# Minibinder variants against nucleoside diphosphate kinase

Target, nucleoside diphosphate kinase: MEKTFVMVKPDGVQRGVVGEIVNRFEKKGYKIVAAKMMQVSKDLAEEHYGQHKERPFFGELVDFITSSPVFAMVLEGENVISSARVMMGATNPADAAPGTIRGDFAVSIGMNIIHGSDSPESAEREIGLWFDKSELTDYEVASHKWV

Starting binder: GSEEEAEELEQLLKDPRAARRMYRESIAGLRRRIRNLANGVPDGQTDQGLTPAKRRAALKKNKKLLREAKRRLKSAKAALAAV

Predicted structure:
């Protein structure tokens, strides 16, 4: 079953919308297989954004994601990678439709609430980067046959 | 994902006024963090409820973070000047 990495960024945690975000994914029918509140280390942030290391805004990305705790999770379900990103809305909140996470809670690109993996390759890399295998929980939900 | 975020930030930086605002906000945030770290506030926490013993322990832990934050501040100032 397909898995994706989702992270509520420091602004989303500080804005108190973690519970609402989790609720949306659960009501959609996605299973949570890992979740943790954590303070991001500089090393982890630099590796997460590593492909942008030479960009002029790299320092600002690392500073932001390490500025306050994040809520990181792994979701599992059919088409979860693309579906989670649709539920998040456009990356720039100015373009995000009402009803999406960013359309409802975000205003600017620098404070856009949430991150989701953009491909199967990125999902595999990010899940492995942010979680140990032992932190992923394989379990059955009664609602699976209804999704 | 991070690719789309990077692309949107690249577009932002094409506007010099938006770029200056971003770096000024970064500098202001780094200055606040440096002030807190230097005063024995653990990184990312408030100054509320800190005992003298906890403050002394935080100062010790904060030494590396303080050096790193100062380097970041220098880099952010250089980036602002280059806009």
């Amino acid at each position: 079953m397909e898995k994706t990495f989702v992270m509520v960024k420091p602004d989303g945690v500080q804005r108190g919308v973690v519970g609402e975000i989790v609720n949306r994914f659960e009501k959609k029918g996605y299973k949570i297989v890992a979740a943790k509140m954590m303070q991001v280390s500089k090393d982890l942030a630099e590796e997460h954004y590593g492909q942008h290391k030479e960009r002029p805004f790299f320092g600002e990305l690392v500073d932001f994601i390490t500025s306050s705790p994040v809520f990181a999770m792994v979701l599992e379900g059919e088409n979860v990678i693309s579906s989670a990103r649709v539920m998040m809305g456009a990356t720039n909140p100015a373009d995000a439709a009402p009803g999406t996470i960013r359309g409802d809670f975000a205003v600017s690109i620098g404070m856009n609430i949430i991150h989701g993996s953009d491909s199967p390759e990125s999902a595999e890399r990010e899940i492995g980067l942010w979680f140990d295998k032992s932190e992923l929980t394989d379990y059955e939900v009664a609602s699976h046959k209804w999704v | 994902g991070s690719e789309e975020e990077a692309e949107e930030l690249e577009q932002l930086l094409k506007d010099p006024r938006a770029a200056r605002r971003m770096y000024r906000e970064s500098i202001a945030g780094l200055r606040r963090r440096i002030r807190n770290l230097a005063n024995g506030v653990p990184d990312g926490q408030t100054d509320q409820g800190l005992t003298p013993a906890k403050r002394r322990a935080a100062l010790k832990k904060n030494k590396k973070l303080l050096r790193e934050a100062k380097r970041r501040l220098k880099s952010a100032k250089a980036a602002l000047a280059a806009v």

All structures and binding outcomes here were computed, not measured.

## Helices 1, 2 and 3 and the loop

Round 1 combined L30F and R72L, and the binder's predicted binding ranked far below that of the start, the first running best. Binder R72, in helix 3, had formed salt bridges with target E60 and D63, while L30, in helix 2, only grazed D63. The variant could not be placed reliably. Lost charge pairing was a plausible cause, but neither mutation was isolated.

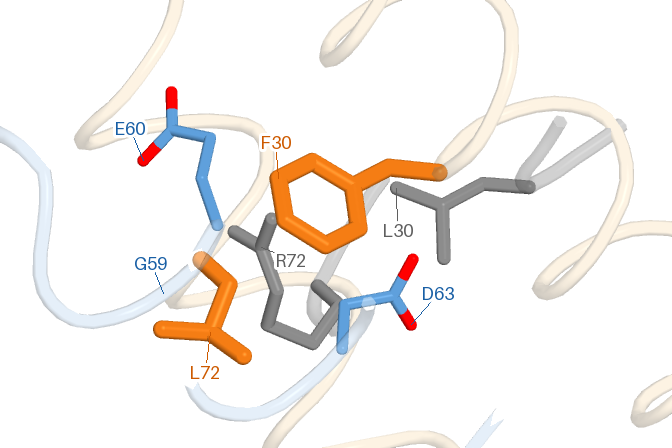
R72L and L30F near target G59, E60 and D63, with old side chains gray, new ones orange and target residues blue. The close-ups each come from a single predicted structure, whose polar contacts are dashed; the description keeps to bonds found in a majority of the models.

Once S26Y was made in round 2, the binder was predicted to grip far more loosely. Its helix 2 serine had hydrogen-bonded to target E60. No dependable binding mode emerged with tyrosine, whose ring may have been too bulky there.

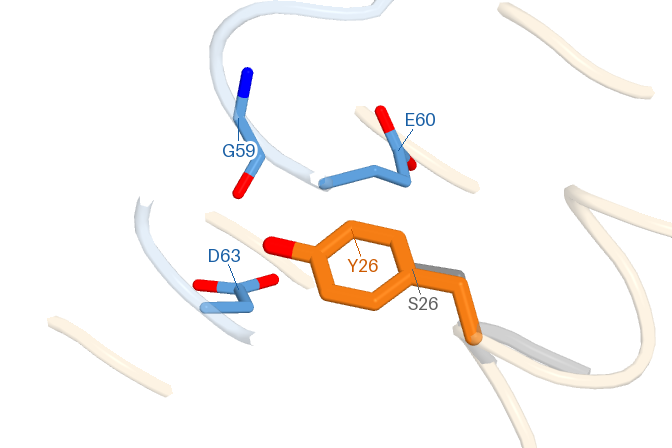
S26Y, overlaid on the earlier pose, near target G59, E60 and D63.

In round 3, E4F with E5L made predicted binding much weaker. In binder helix 1, E4 had paired with target R85, and E5 with target K9. Neither hydrophobic replacement could form a salt bridge, and the binder's placement became uncertain.

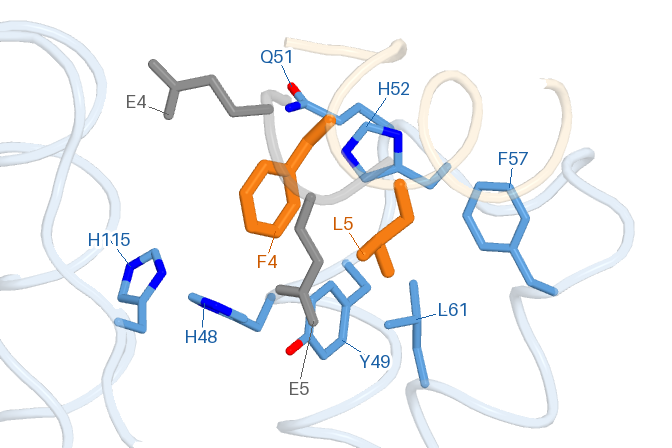
E4F and E5L, overlaid on the earlier pose, near target Y49, H52 and H115.

Round 4 set S26I against the running best, and its computed binding was inferior. Isoleucine lay against target F57 and E60 but lacked serine's hydrogen bond to E60. Binder S2 also traded its bonds to target H52 for others, and binder Y23 lost its bond to the target P56 backbone, suggesting an unfavorable rearrangement.

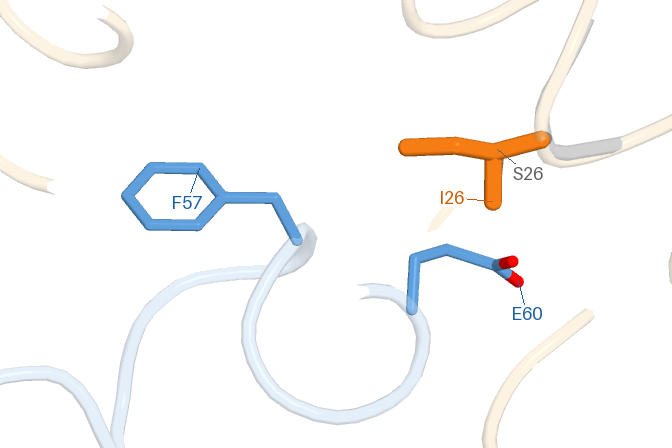
S26I near target F57 and E60, with the old binder overlaid on the new pose.

The E4A variant of round 5 was predicted to bind far less strongly. Alanine removed the side chain that had paired with target R85 and rested on T91, leaving no well-defined complex. This single mutation pointed to binder E4 as an anchor.

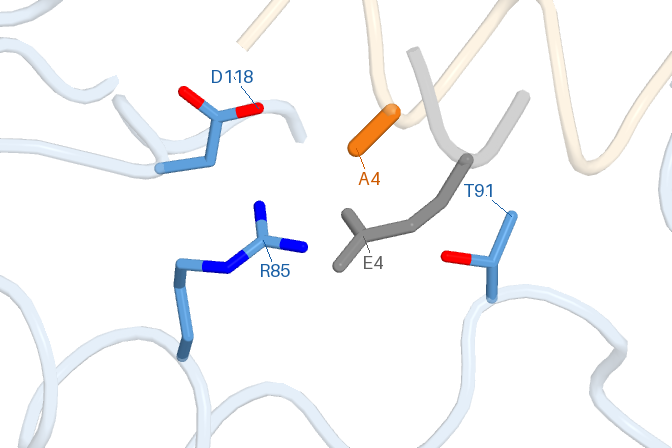
E4A near target R85, T91 and D118.

With the binder carrying R72Y in round 6, expected affinity fell sharply. Neutral tyrosine could not replace arginine's salt bridges to target E60 and D63, and no trustworthy pose was found. That acidic patch appeared to need a positive partner.

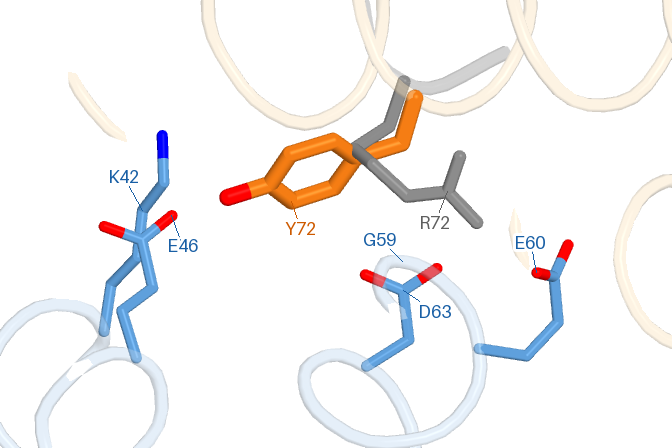
R72Y, overlaid on the earlier pose, near target G59, E60 and D63.

With E4A and D43E in round 7, predicted binding ranked far below the running best, still the start. Binder D43, in the loop, had made no stable target contact. The variant's position was again unresolved, so lengthening this acid evidently did not offset losing the bridge to target R85.

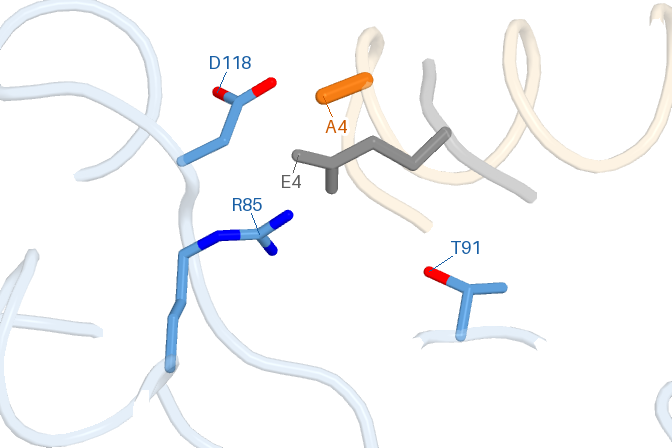
E4A beside target R85, T91 and D118.

## Helix 1 and the facing side of helix 2

Once E3Q and M22F were made in round 8, the binder was predicted to grip more tightly, and both were carried forward. Binder E3 had hydrogen-bonded to target Q51, which Q3 only brushed. Binder M22 had scarcely reached target F57, whereas F22 packed against F57 and E60. Binder E5 also gained a hydrogen bond to target Y49, while binder S26 lost its bond to E60. Aromatic packing may have helped, but the mutations were not tested separately.

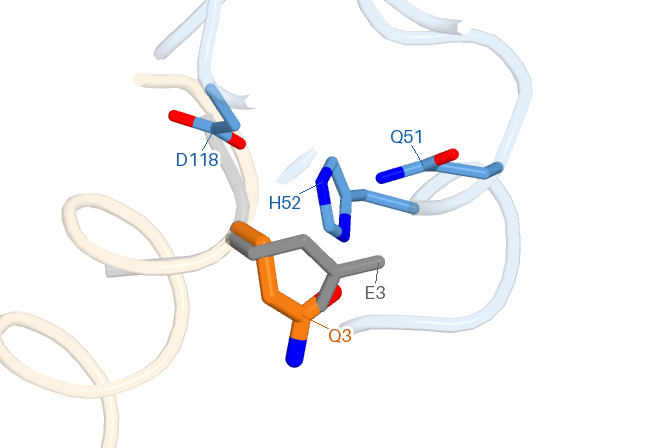
E3Q near target Q51, H52 and D118.

In round 9, E5D made modelled binding much weaker. Aspartate hydrogen-bonded to target Y49 and H115 but lost glutamate's salt bridge to K9 and its contact with L61. Because the charge was unchanged, the shorter reach was the likely problem.

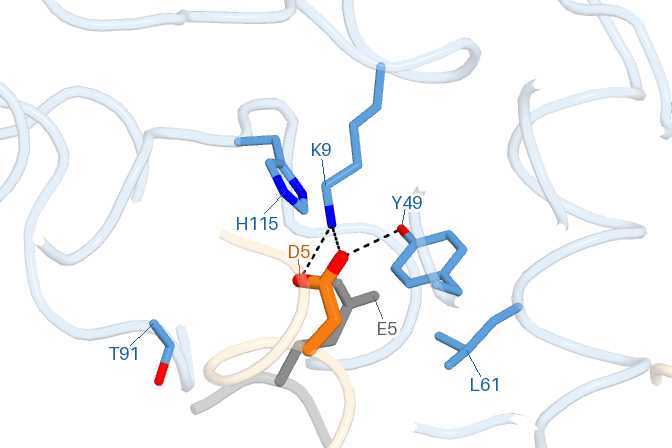
E5D near target K9, Y49, L61 and H115.

Round 10 compared E25F with the running best; its computed binding was superior, and the mutation was kept. Binder E25 had lacked a lasting contact, whereas phenylalanine settled among target P10, D11, Q14, F64, S67 and M111, and the binder shifted. Covering this partly hydrophobic surface probably accounted for the gain.

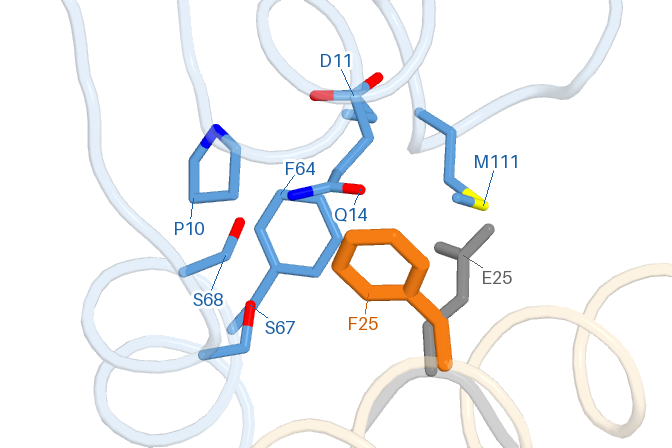
E25F near target P10, F64 and M111, with the old binder overlaid on the new pose.

In round 11, the S26I variant of this design was predicted to bind more strongly and became the running best. Serine had by now only skimmed target F64, while isoleucine packed against D63 and F64, and binder F22 reached target M111. The same mutation had hurt in round 4. The shifted pose apparently offered a hydrophobic neighbor, with no serine hydrogen bond left to sacrifice.

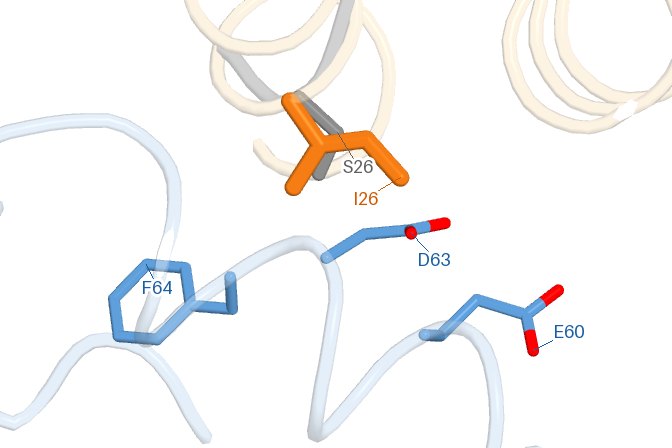
S26I near target E60, D63 and F64.

## The end of helix 1, the loop and helix 3

With the binder carrying L12T and D43L in round 12, expected affinity fell. Binder L12 had covered target I109 and G110; threonine touched only G110, hydrogen-bonding to its backbone. In the binder loop, D43 had contacted target S41 and bonded to the K42 backbone, whereas leucine rested on Q39. Either exchange could have been responsible.

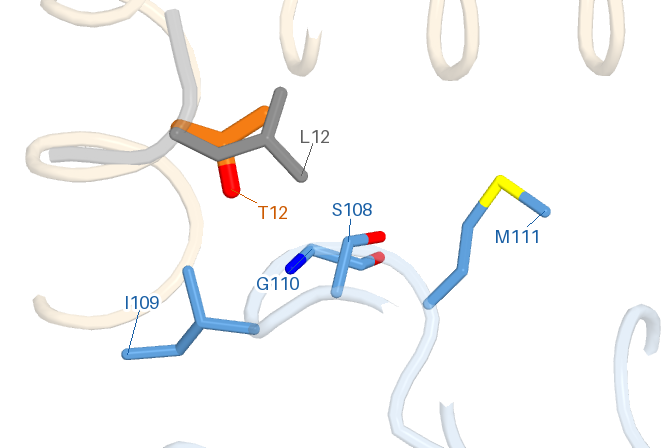
L12T near target I109 and G110.

With R72Y in round 13, predicted binding ranked below the running best. Tyrosine still touched target D63, but the salt bridges to E60 and D63 were gone. The penalty was milder than in round 6, perhaps because helix 2 now gave more support.

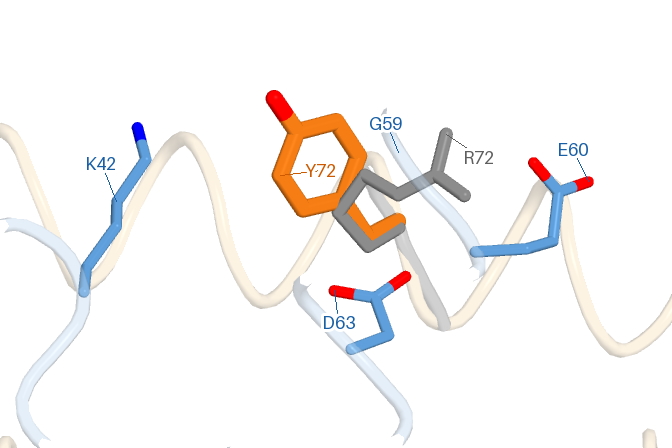
R72Y near target K42, G59, E60 and D63.

## Positions across the three helices

Once R21F and F25I were made in round 14, the binder was predicted to grip about as tightly as the running best, which was retained. Binder R21 had lightly touched target V107, S108 and M111, while F21 packed against I109. Of the target residues that binder F25 had covered, I25 kept only F64. The changes may have offset each other, or each may have mattered little.

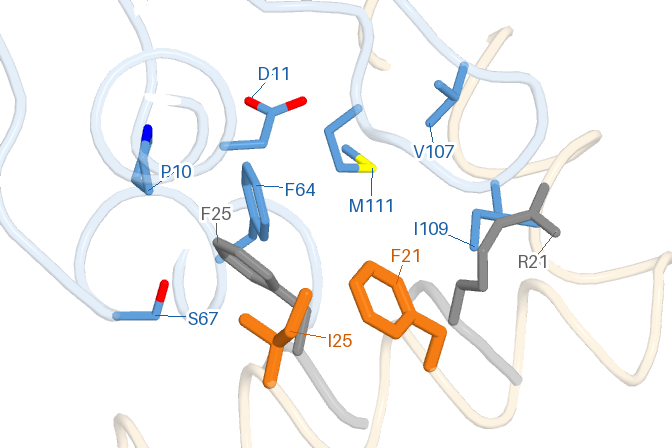
F25I and R21F near target F64, I109 and M111.

In round 15, S2Y with A6E made predicted binding much weaker. Binder S2 had hydrogen-bonded to target H52 and touched Y49, and binder A6 had sat against target H52 and R55. The binder adopted a different pose in which neither new residue held a contact. The larger side chains probably did not fit, although their separate effects were unknown.

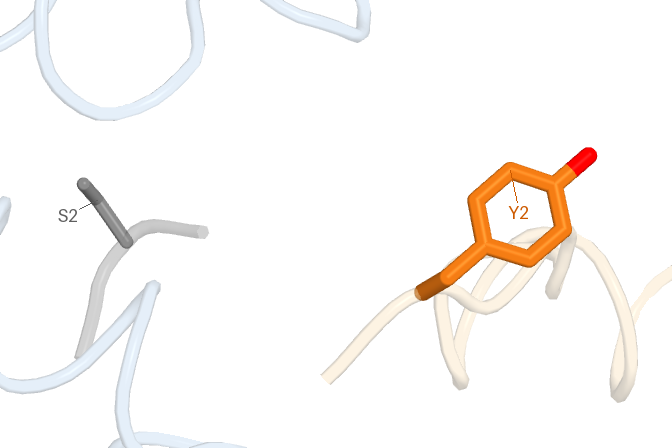
S2Y, with the old binder overlaid on the new pose and no target residue near enough to draw.

Round 16 set F25L against the running best; its computed binding was indistinguishable, and it was not adopted. Leucine kept the contact with target M111 but lost those with P10, D11, Q14 and F64. The contacts did not explain the tie, which suggested that a sizeable hydrophobic side chain sufficed without a ring.

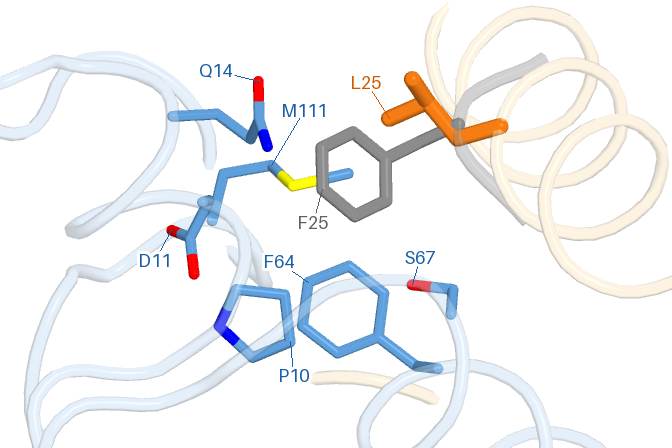
F25L near target P10, F64 and M111.

In round 17, the variant with L12M and R72T was predicted to bind far less strongly. Methionine preserved leucine's packing against target I109 and G110. Threonine lost arginine's salt bridges and only grazed target D63, from which binder L30 also withdrew. Earlier rounds made R72T the likelier cause, though it was not isolated.

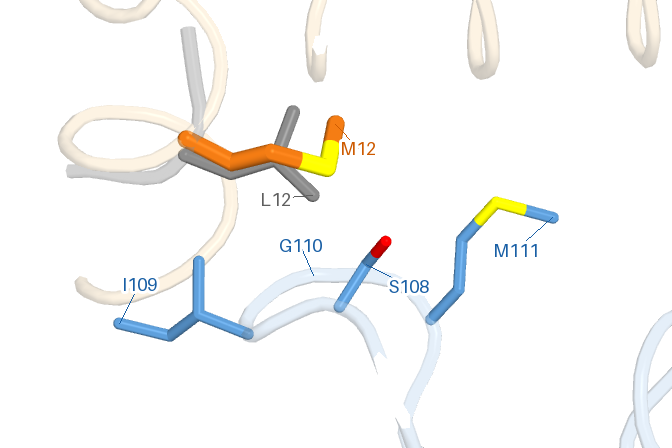
L12M near target I109 and G110.

## The whole interface

The best design was that of round 11, carrying E3Q, M22F, E25F and S26I. Its predicted binding ranked far above the start, and its interface was modelled with confidence.

Final binder: GSQEEAEELEQLLKDPRAARRFYRFIIAGLRRRIRNLANGVPDGQTDQGLTPAKRRAALKKNKKLLREAKRRLKSAKAALAAV

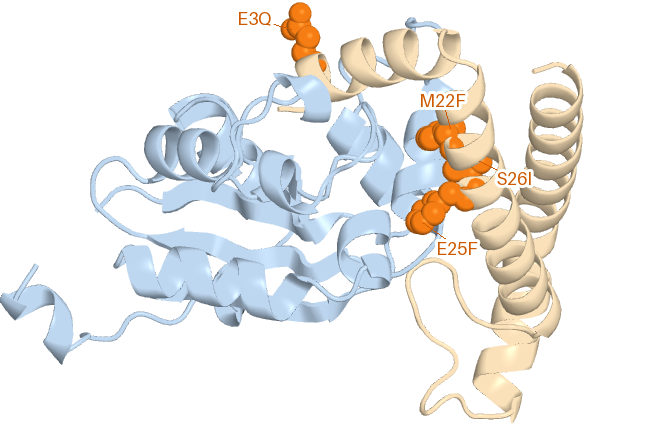
The final complex, with the target pale blue, the binder pale orange and side chains that differ from the start as orange spheres.

The predictions favored charged anchors combined with a hydrophobic face on helix 2. The anchors were binder glutamates at positions 4 and 5, reaching target R85 and K9, and arginine at 72, pairing with target E60 and D63. On helix 2, they favored a large hydrophobic residue at 25, either phenylalanine or leucine, against the surface around target M111. Isoleucine at 26 helped against target F64 only after the neighboring mutations were in place. Binder F22 joined this packing, although its benefit was never separated from that of Q3.

Paired mutations gave weaker support for keeping binder positions 2 and 6 small beside target H52, and for retaining binder L12 and D43. The predictions argued against removing the anchors' charges, shortening binder E5 to aspartate, or enlarging position 26 before it had a suitable surface to pack against.